# Nanobody design review: a peptidase S26 domain-containing protein

The target was a peptidase S26 domain-containing protein from Mesangiospermae.

Target sequence: MKQWRIIAKEAIARASIIGKFLCLLHVTDAYVLSSNHVVGPSMLPTLNITGDVVLVEHLSHRLGKLGSGDLVLVRSPLDPKKTLTKRIVAMEGDKVTFSLDPTRSHSSRSLVVPKGHVWIQGDNLYVSRDSRHFGPLPYGLIEGKVFMRVWPPSSFGFLGE

Starting nanobody, numbered sequentially along the chain like the target: QVQLVESGGGLVQAGGSLRLSCAASGFTGTVWRMEWYRQAPGKEREGVALAYTDGHGTRYADSVKGRFTISRDNAKNTVYLQMNSLKPEDTAVYYCNVHIVSSSREYSPYWGQGTQVTVSA

All structures and effects on binding described here were inferred by computation, and none was observed in an experiment.

## 1. S103G and E106D

The CDR3 substitutions S103G and E106D were together predicted to diminish binding, so the starting nanobody remained the reference, the best design so far. Neither it nor the mutant could be placed reliably on the target, leaving no contacts to explain the difference. Glycine loosens a backbone and aspartate holds its charge on a shorter arm than glutamate, but whether either mattered was unclear.

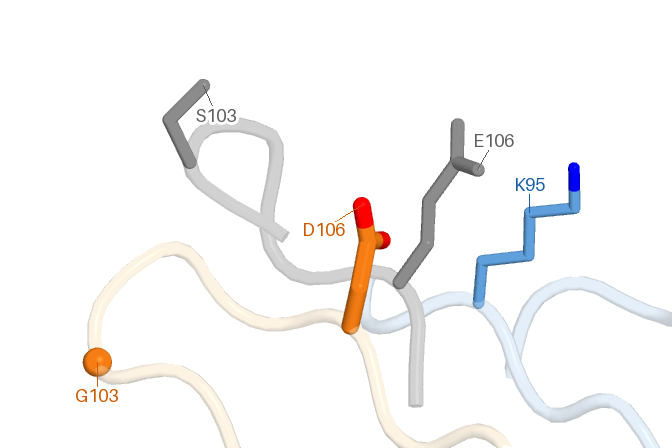
S103G and E106D with target K95, showing old side chains in gray, new ones in orange and target residues in blue. In every panel, a dashed line is a polar contact in that particular model; the text goes by what most predictions agree on, which may be fewer bonds.

## 2. E106S and S108M

Combining E106S with S108M, also in CDR3, was predicted to be harmful, and neither was kept. The mutant gave up a negative charge and gained a long hydrophobic side chain two positions along. Like the reference, it had no dependable binding mode, so the decline could not be traced to an interaction.

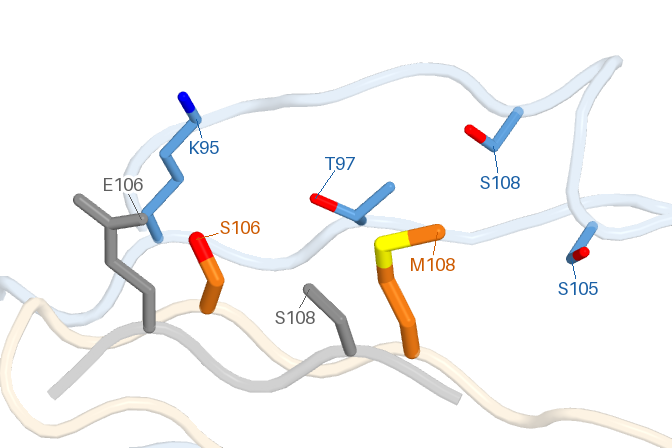
E106S and S108M with target K95, T97, S105 and S108.

## 3. Y52I and S108A

Y52I in CDR2 and S108A in CDR3 were predicted to boost binding greatly, and this mutant became the reference. For the first time, the nanobody took up a well-defined position on the target. Its I52 rested against target D123, while A108 only grazed target T97.

A compact aliphatic side chain may have fitted beside the D123 loop more easily than a tyrosine ring. Alanine might also have helped by changing how CDR3 folded. Because the substitutions arrived together, neither could be given the credit.

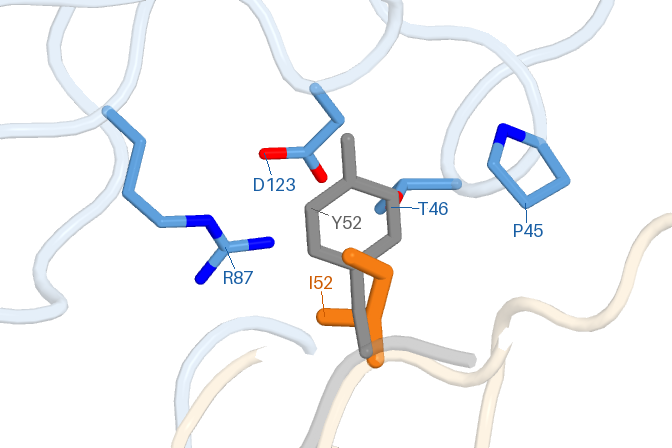
Y52I in superimposed binders, with target P45, T46, R87 and D123.

## 4. E106Y

On its own, E106Y in CDR3 was predicted to be very harmful, and the reference stood. Binder E106 had lain against target K95, whereas the mutant had no reliable placement at all.

Glutamate is flexible and complements a nearby lysine in charge, although the modelled contact was packing and not a salt bridge. A bulky, neutral ring probably suited this spot less well. The earlier aspartate and serine mutants were consistent with a preference for glutamate, but each had carried a second substitution.

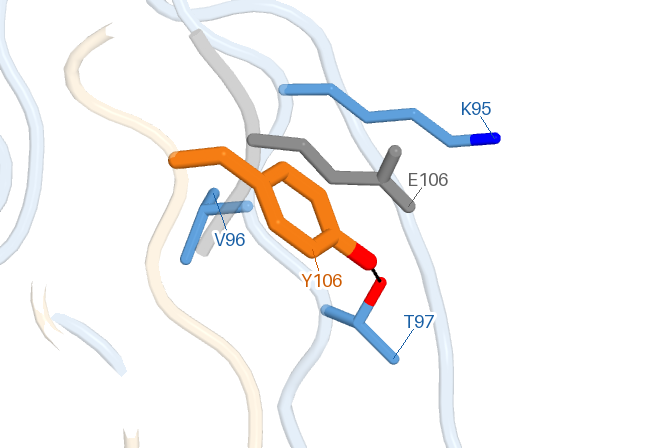
E106Y with target K95, V96 and T97.

## 5. D54M

A boost in binding was predicted for D54M in CDR2, which joined the reference. Binder D54 had formed a salt bridge with target R87 and touched target G160. M54 instead packed against R87 and target G69.

Giving up a salt bridge was therefore compatible with a better design. An exposed ion pair often contributes little, because both partners must shed water to form it. Methionine can lie along the hydrocarbon part of an arginine and approach the backbone at a glycine, and that fit plausibly outweighed the lost charge pairing.

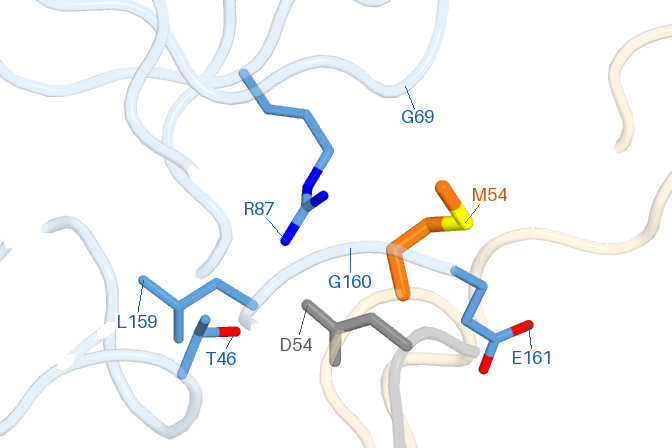
D54M with target T46, G69, R87, L159, G160 and E161.

## 6. V101I and Y107P

The CDR3 pair V101I and Y107P was predicted to diminish binding sharply and was dropped. The mutant no longer settled on the target. In the reference, V101 had made no lasting contact, but Y107 had packed on target V89 and V96 and formed backbone hydrogen bonds with target K95 and T97.

This part of CDR3 thus ran alongside a target strand, as in a β-sheet. Proline lacks the amide hydrogen needed for such pairing, and it also removed the aromatic ring. That made Y107P the likelier cause, though a contribution from V101I could not be excluded.

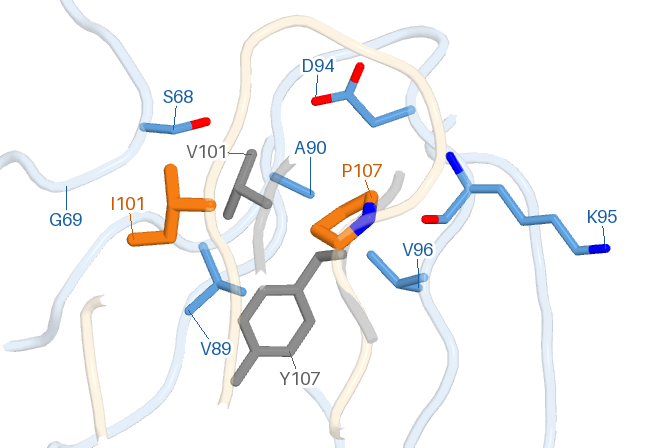
V101I and Y107P with target S68, G69, V89, A90, D94, K95 and V96.

## 7. P109S

P109S in CDR3 was predicted to be harmful, so proline stayed. Binder P109 had rested on target T97, and serine kept no consistent contact. Elsewhere, binder R59 gained packing on target L44 and Y107 gained a hydrogen bond to target Q121, evidently without making up the loss.

Proline here lay just beyond the strand-paired segment. It probably supplied both a small nonpolar surface and stiffness where the loop left the target.

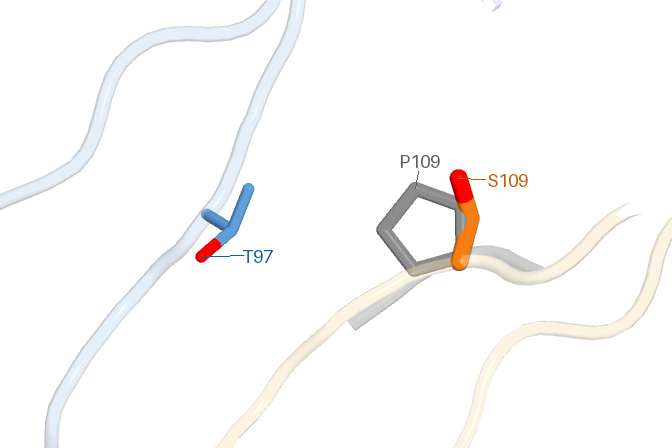
P109S with target T97.

## 8. Y107W

Enlarging the CDR3 aromatic with Y107W was predicted to diminish binding, and the reference was unchanged. Tryptophan retained the backbone bonds to target K95 and T97 and the packing on V89 and V96. It also reached target T97 and Q121 with new packing, while binder V101 met target S68.

However, binder E106 lost its contact with K95, and P109 lost its contact with T97. The larger ring may have nudged the loop enough to unseat its neighbours. A residue could touch more of the target and still leave the whole design worse off.

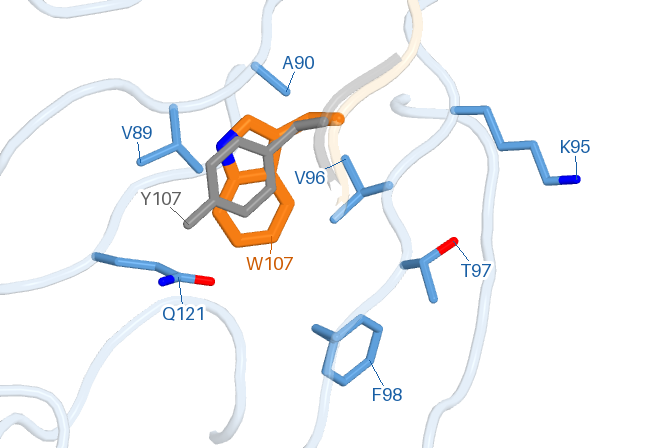
Y107W with target V89, A90, K95, V96, T97, F98 and Q121.

## 9. R105G and P109Y

A large loss of binding was predicted for R105G with P109Y, and both CDR3 substitutions were discarded. No trustworthy complex emerged. Binder R105 had packed against target D94, formed a salt bridge with it and hydrogen-bonded through its backbone to target K95. P109 had sat on target T97.

Glycine removed the charged side chain at one end of the paired segment, while tyrosine replaced the rigid proline at the other. Both changes could have loosened the pairing, and their shares could not be separated.

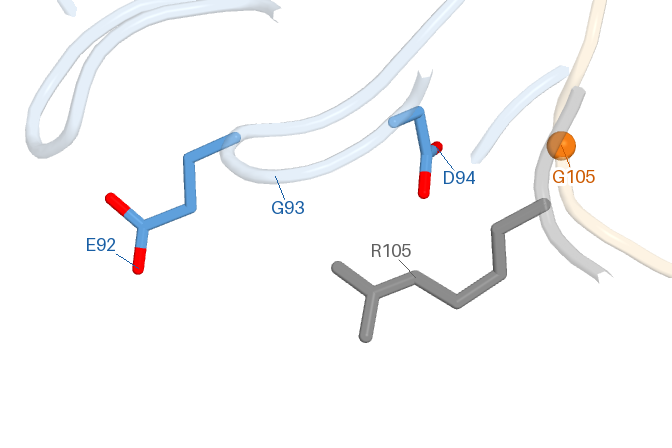
R105G with target E92, G93 and D94.

## 10. V101L

V101L in CDR3 was predicted to be harmless but no real improvement, so the reference kept valine. Where V101 had lacked a persistent contact, leucine reached target S68 and V89. Meanwhile, packing disappeared between binder E106 and target K95, binder Y107 and target V96, and binder P109 and target T97.

The gains and losses seemed to cancel. As with Y107W, added bulk near V89 came with fewer contacts along the target strand.

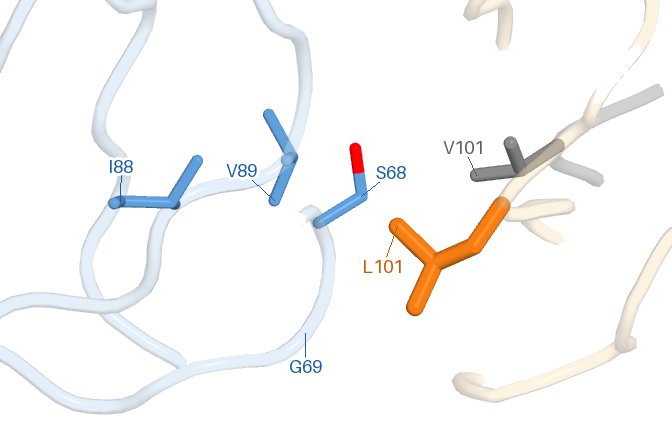
V101L with target S68, G69, I88 and V89.

## 11. I52R and V101I

Together, I52R in CDR2 and V101I in CDR3 were predicted to be severely harmful, and neither was retained. The mutant's placement became uncertain. In the reference, I52 had packed on target P45 and D123, while V101 had no stable partner.

Arginine might seem a natural match for D123, but it would also bring a long, charged side chain close to target R87. Crowding or repulsion was plausible. V101I had now appeared in two much poorer mutants without being tested alone, so it remained a suspect as well.

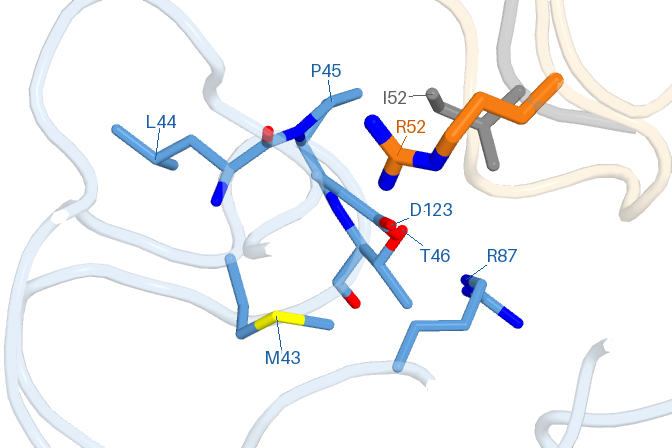
I52R in superimposed binders, with target M43, L44, P45, T46, R87 and D123.

## 12. R105D

Reversing a CDR3 charge with R105D was predicted to diminish binding drastically, and arginine was kept. The well-defined complex was lost, including the packing and salt bridge of binder R105 with target D94 and its backbone bond to target K95.

This single substitution showed that position 105 mattered in its own right. Aspartate would face acidic D94, with target E92 nearby, probably turning attraction into repulsion. Loss of the arginine's charge and reach would also account for the earlier glycine mutant.

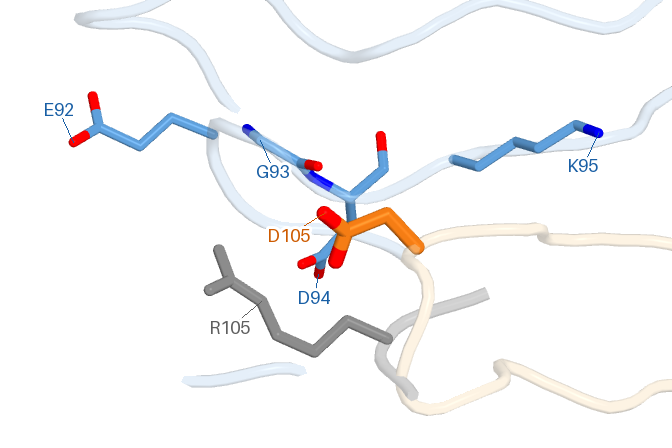
R105D in superimposed binders, with target E92, G93, D94 and K95.

## 13. I52T and P109S

The mutant carrying I52T in CDR2 and P109S in CDR3 was predicted to bind far more weakly, leaving the reference in place. It could not be positioned with confidence. The substitutions affected both the I52 packing on target P45 and D123 and the P109 packing on target T97.

P109S alone had done less damage and had preserved a defined complex, which suggested that I52T added to the harm. Threonine is branched like isoleucine but smaller and more polar, so it may have covered P45 poorly.

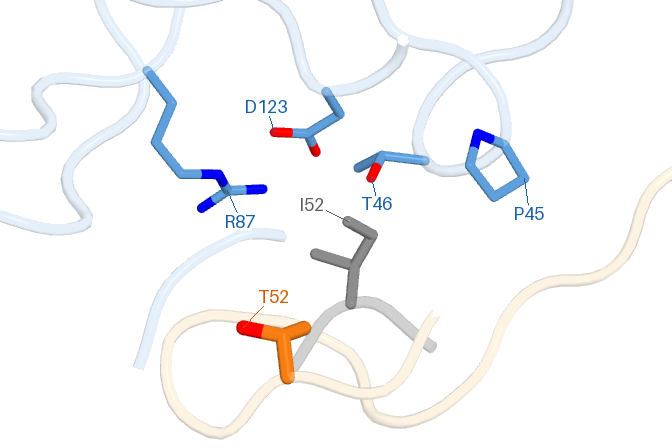
I52T with target P45, T46, R87 and D123.

## 14. I52M and S103N

I52M in CDR2 with S103N in CDR3 was predicted to be helpful, and both entered the reference. M52 kept the packing on target P45 and D123, and N103, like the serine before it, had no lasting target contact. The new interactions appeared in CDR1, where binder W32 hydrogen-bonded to target D123 and packed on D123 and L125.

Unbranched, flexible methionine may have let W32 settle against this loop. Asparagine could instead have acted indirectly through the shape of CDR3, and no mutant distinguished these possibilities.

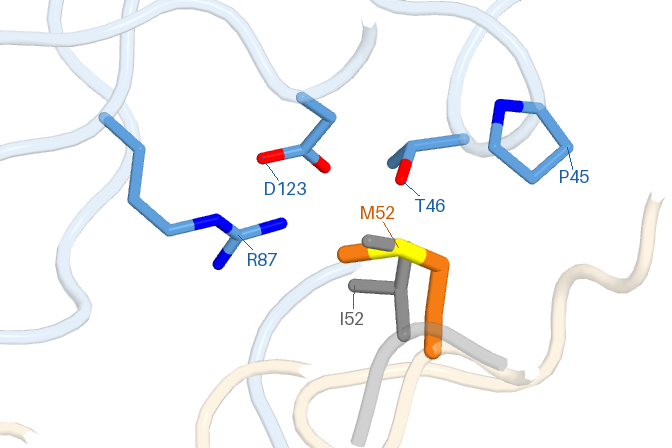
I52M with target P45, T46, R87 and D123.

## 15. G55R and R105E

G55R in CDR2 and R105E in CDR3 were predicted to diminish binding heavily and were not adopted. The mutant lacked a credible binding mode. Binder G55 had only brushed target E161, whereas R105 had formed a salt bridge with target D94, a hydrogen bond to the backbone of E92 and a backbone pairing with K95.

The result echoed R105D, suggesting that a longer acidic side chain was no remedy. Replacing glycine might also have strained the CDR2 turn, but G55R was never tested separately.

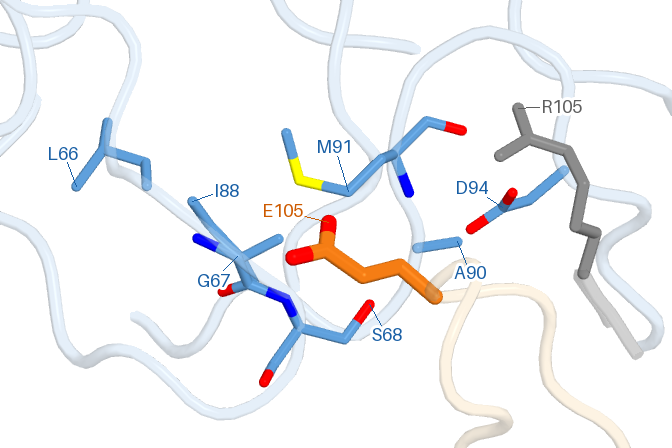
R105E in superimposed binders, with target L66, G67, S68, I88, A90, M91 and D94.

## The final design and what the predictions favor

The best design overall was mutant 14, which differed from the start by Y52M, D54M, S103N and S108A. It had a confidently modelled interface and was predicted to bind far better than the starting nanobody.

Final sequence: QVQLVESGGGLVQAGGSLRLSCAASGFTGTVWRMEWYRQAPGKEREGVALAMTMGHGTRYADSVKGRFTISRDNAKNTVYLQMNSLKPEDTAVYYCNVHIVSNSREYAPYWGQGTQVTVSA

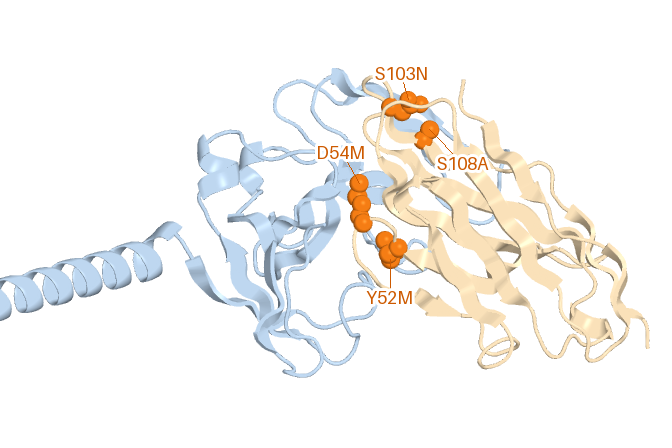
The final complex, with the target in pale blue, the binder in pale orange and side chains that differ from the start as orange spheres.

The predictions favored a CDR3 paired backbone to backbone with the target strand at K95 and T97. On the binder, that segment did best with arginine at 105 facing target D94 and E92, glutamate at 106 against K95, tyrosine at 107 over V89, V96 and Q121, and proline at 109 on T97. Valine sufficed at 101, where it finally touched target S68 and V89.

In CDR2, the predictions favored flexible hydrophobic side chains, with M52 against target P45 and D123 and M54 against target G69 and R87. Binder W32, R33, E35 and Y37 engaged the target loop from D123 to Y126. Binder L50 and R59 met target P45, H56 and S102 hydrogen-bonded to target E161 and S68 respectively, and W111 packed on target T103 and S105. These supporting residues were never varied, so their preferences remained unknown.

The clearest things to avoid in the binder were an acidic residue at 105, tyrosine at 106, tryptophan at 107 and serine at 109. Paired substitutions also cast doubt on proline at 107, isoleucine at 101 and polar or charged residues at 52. Overall, the predictions favored improved packing around CDR2 while the CDR3 strand pairing and its side-chain contacts stayed intact.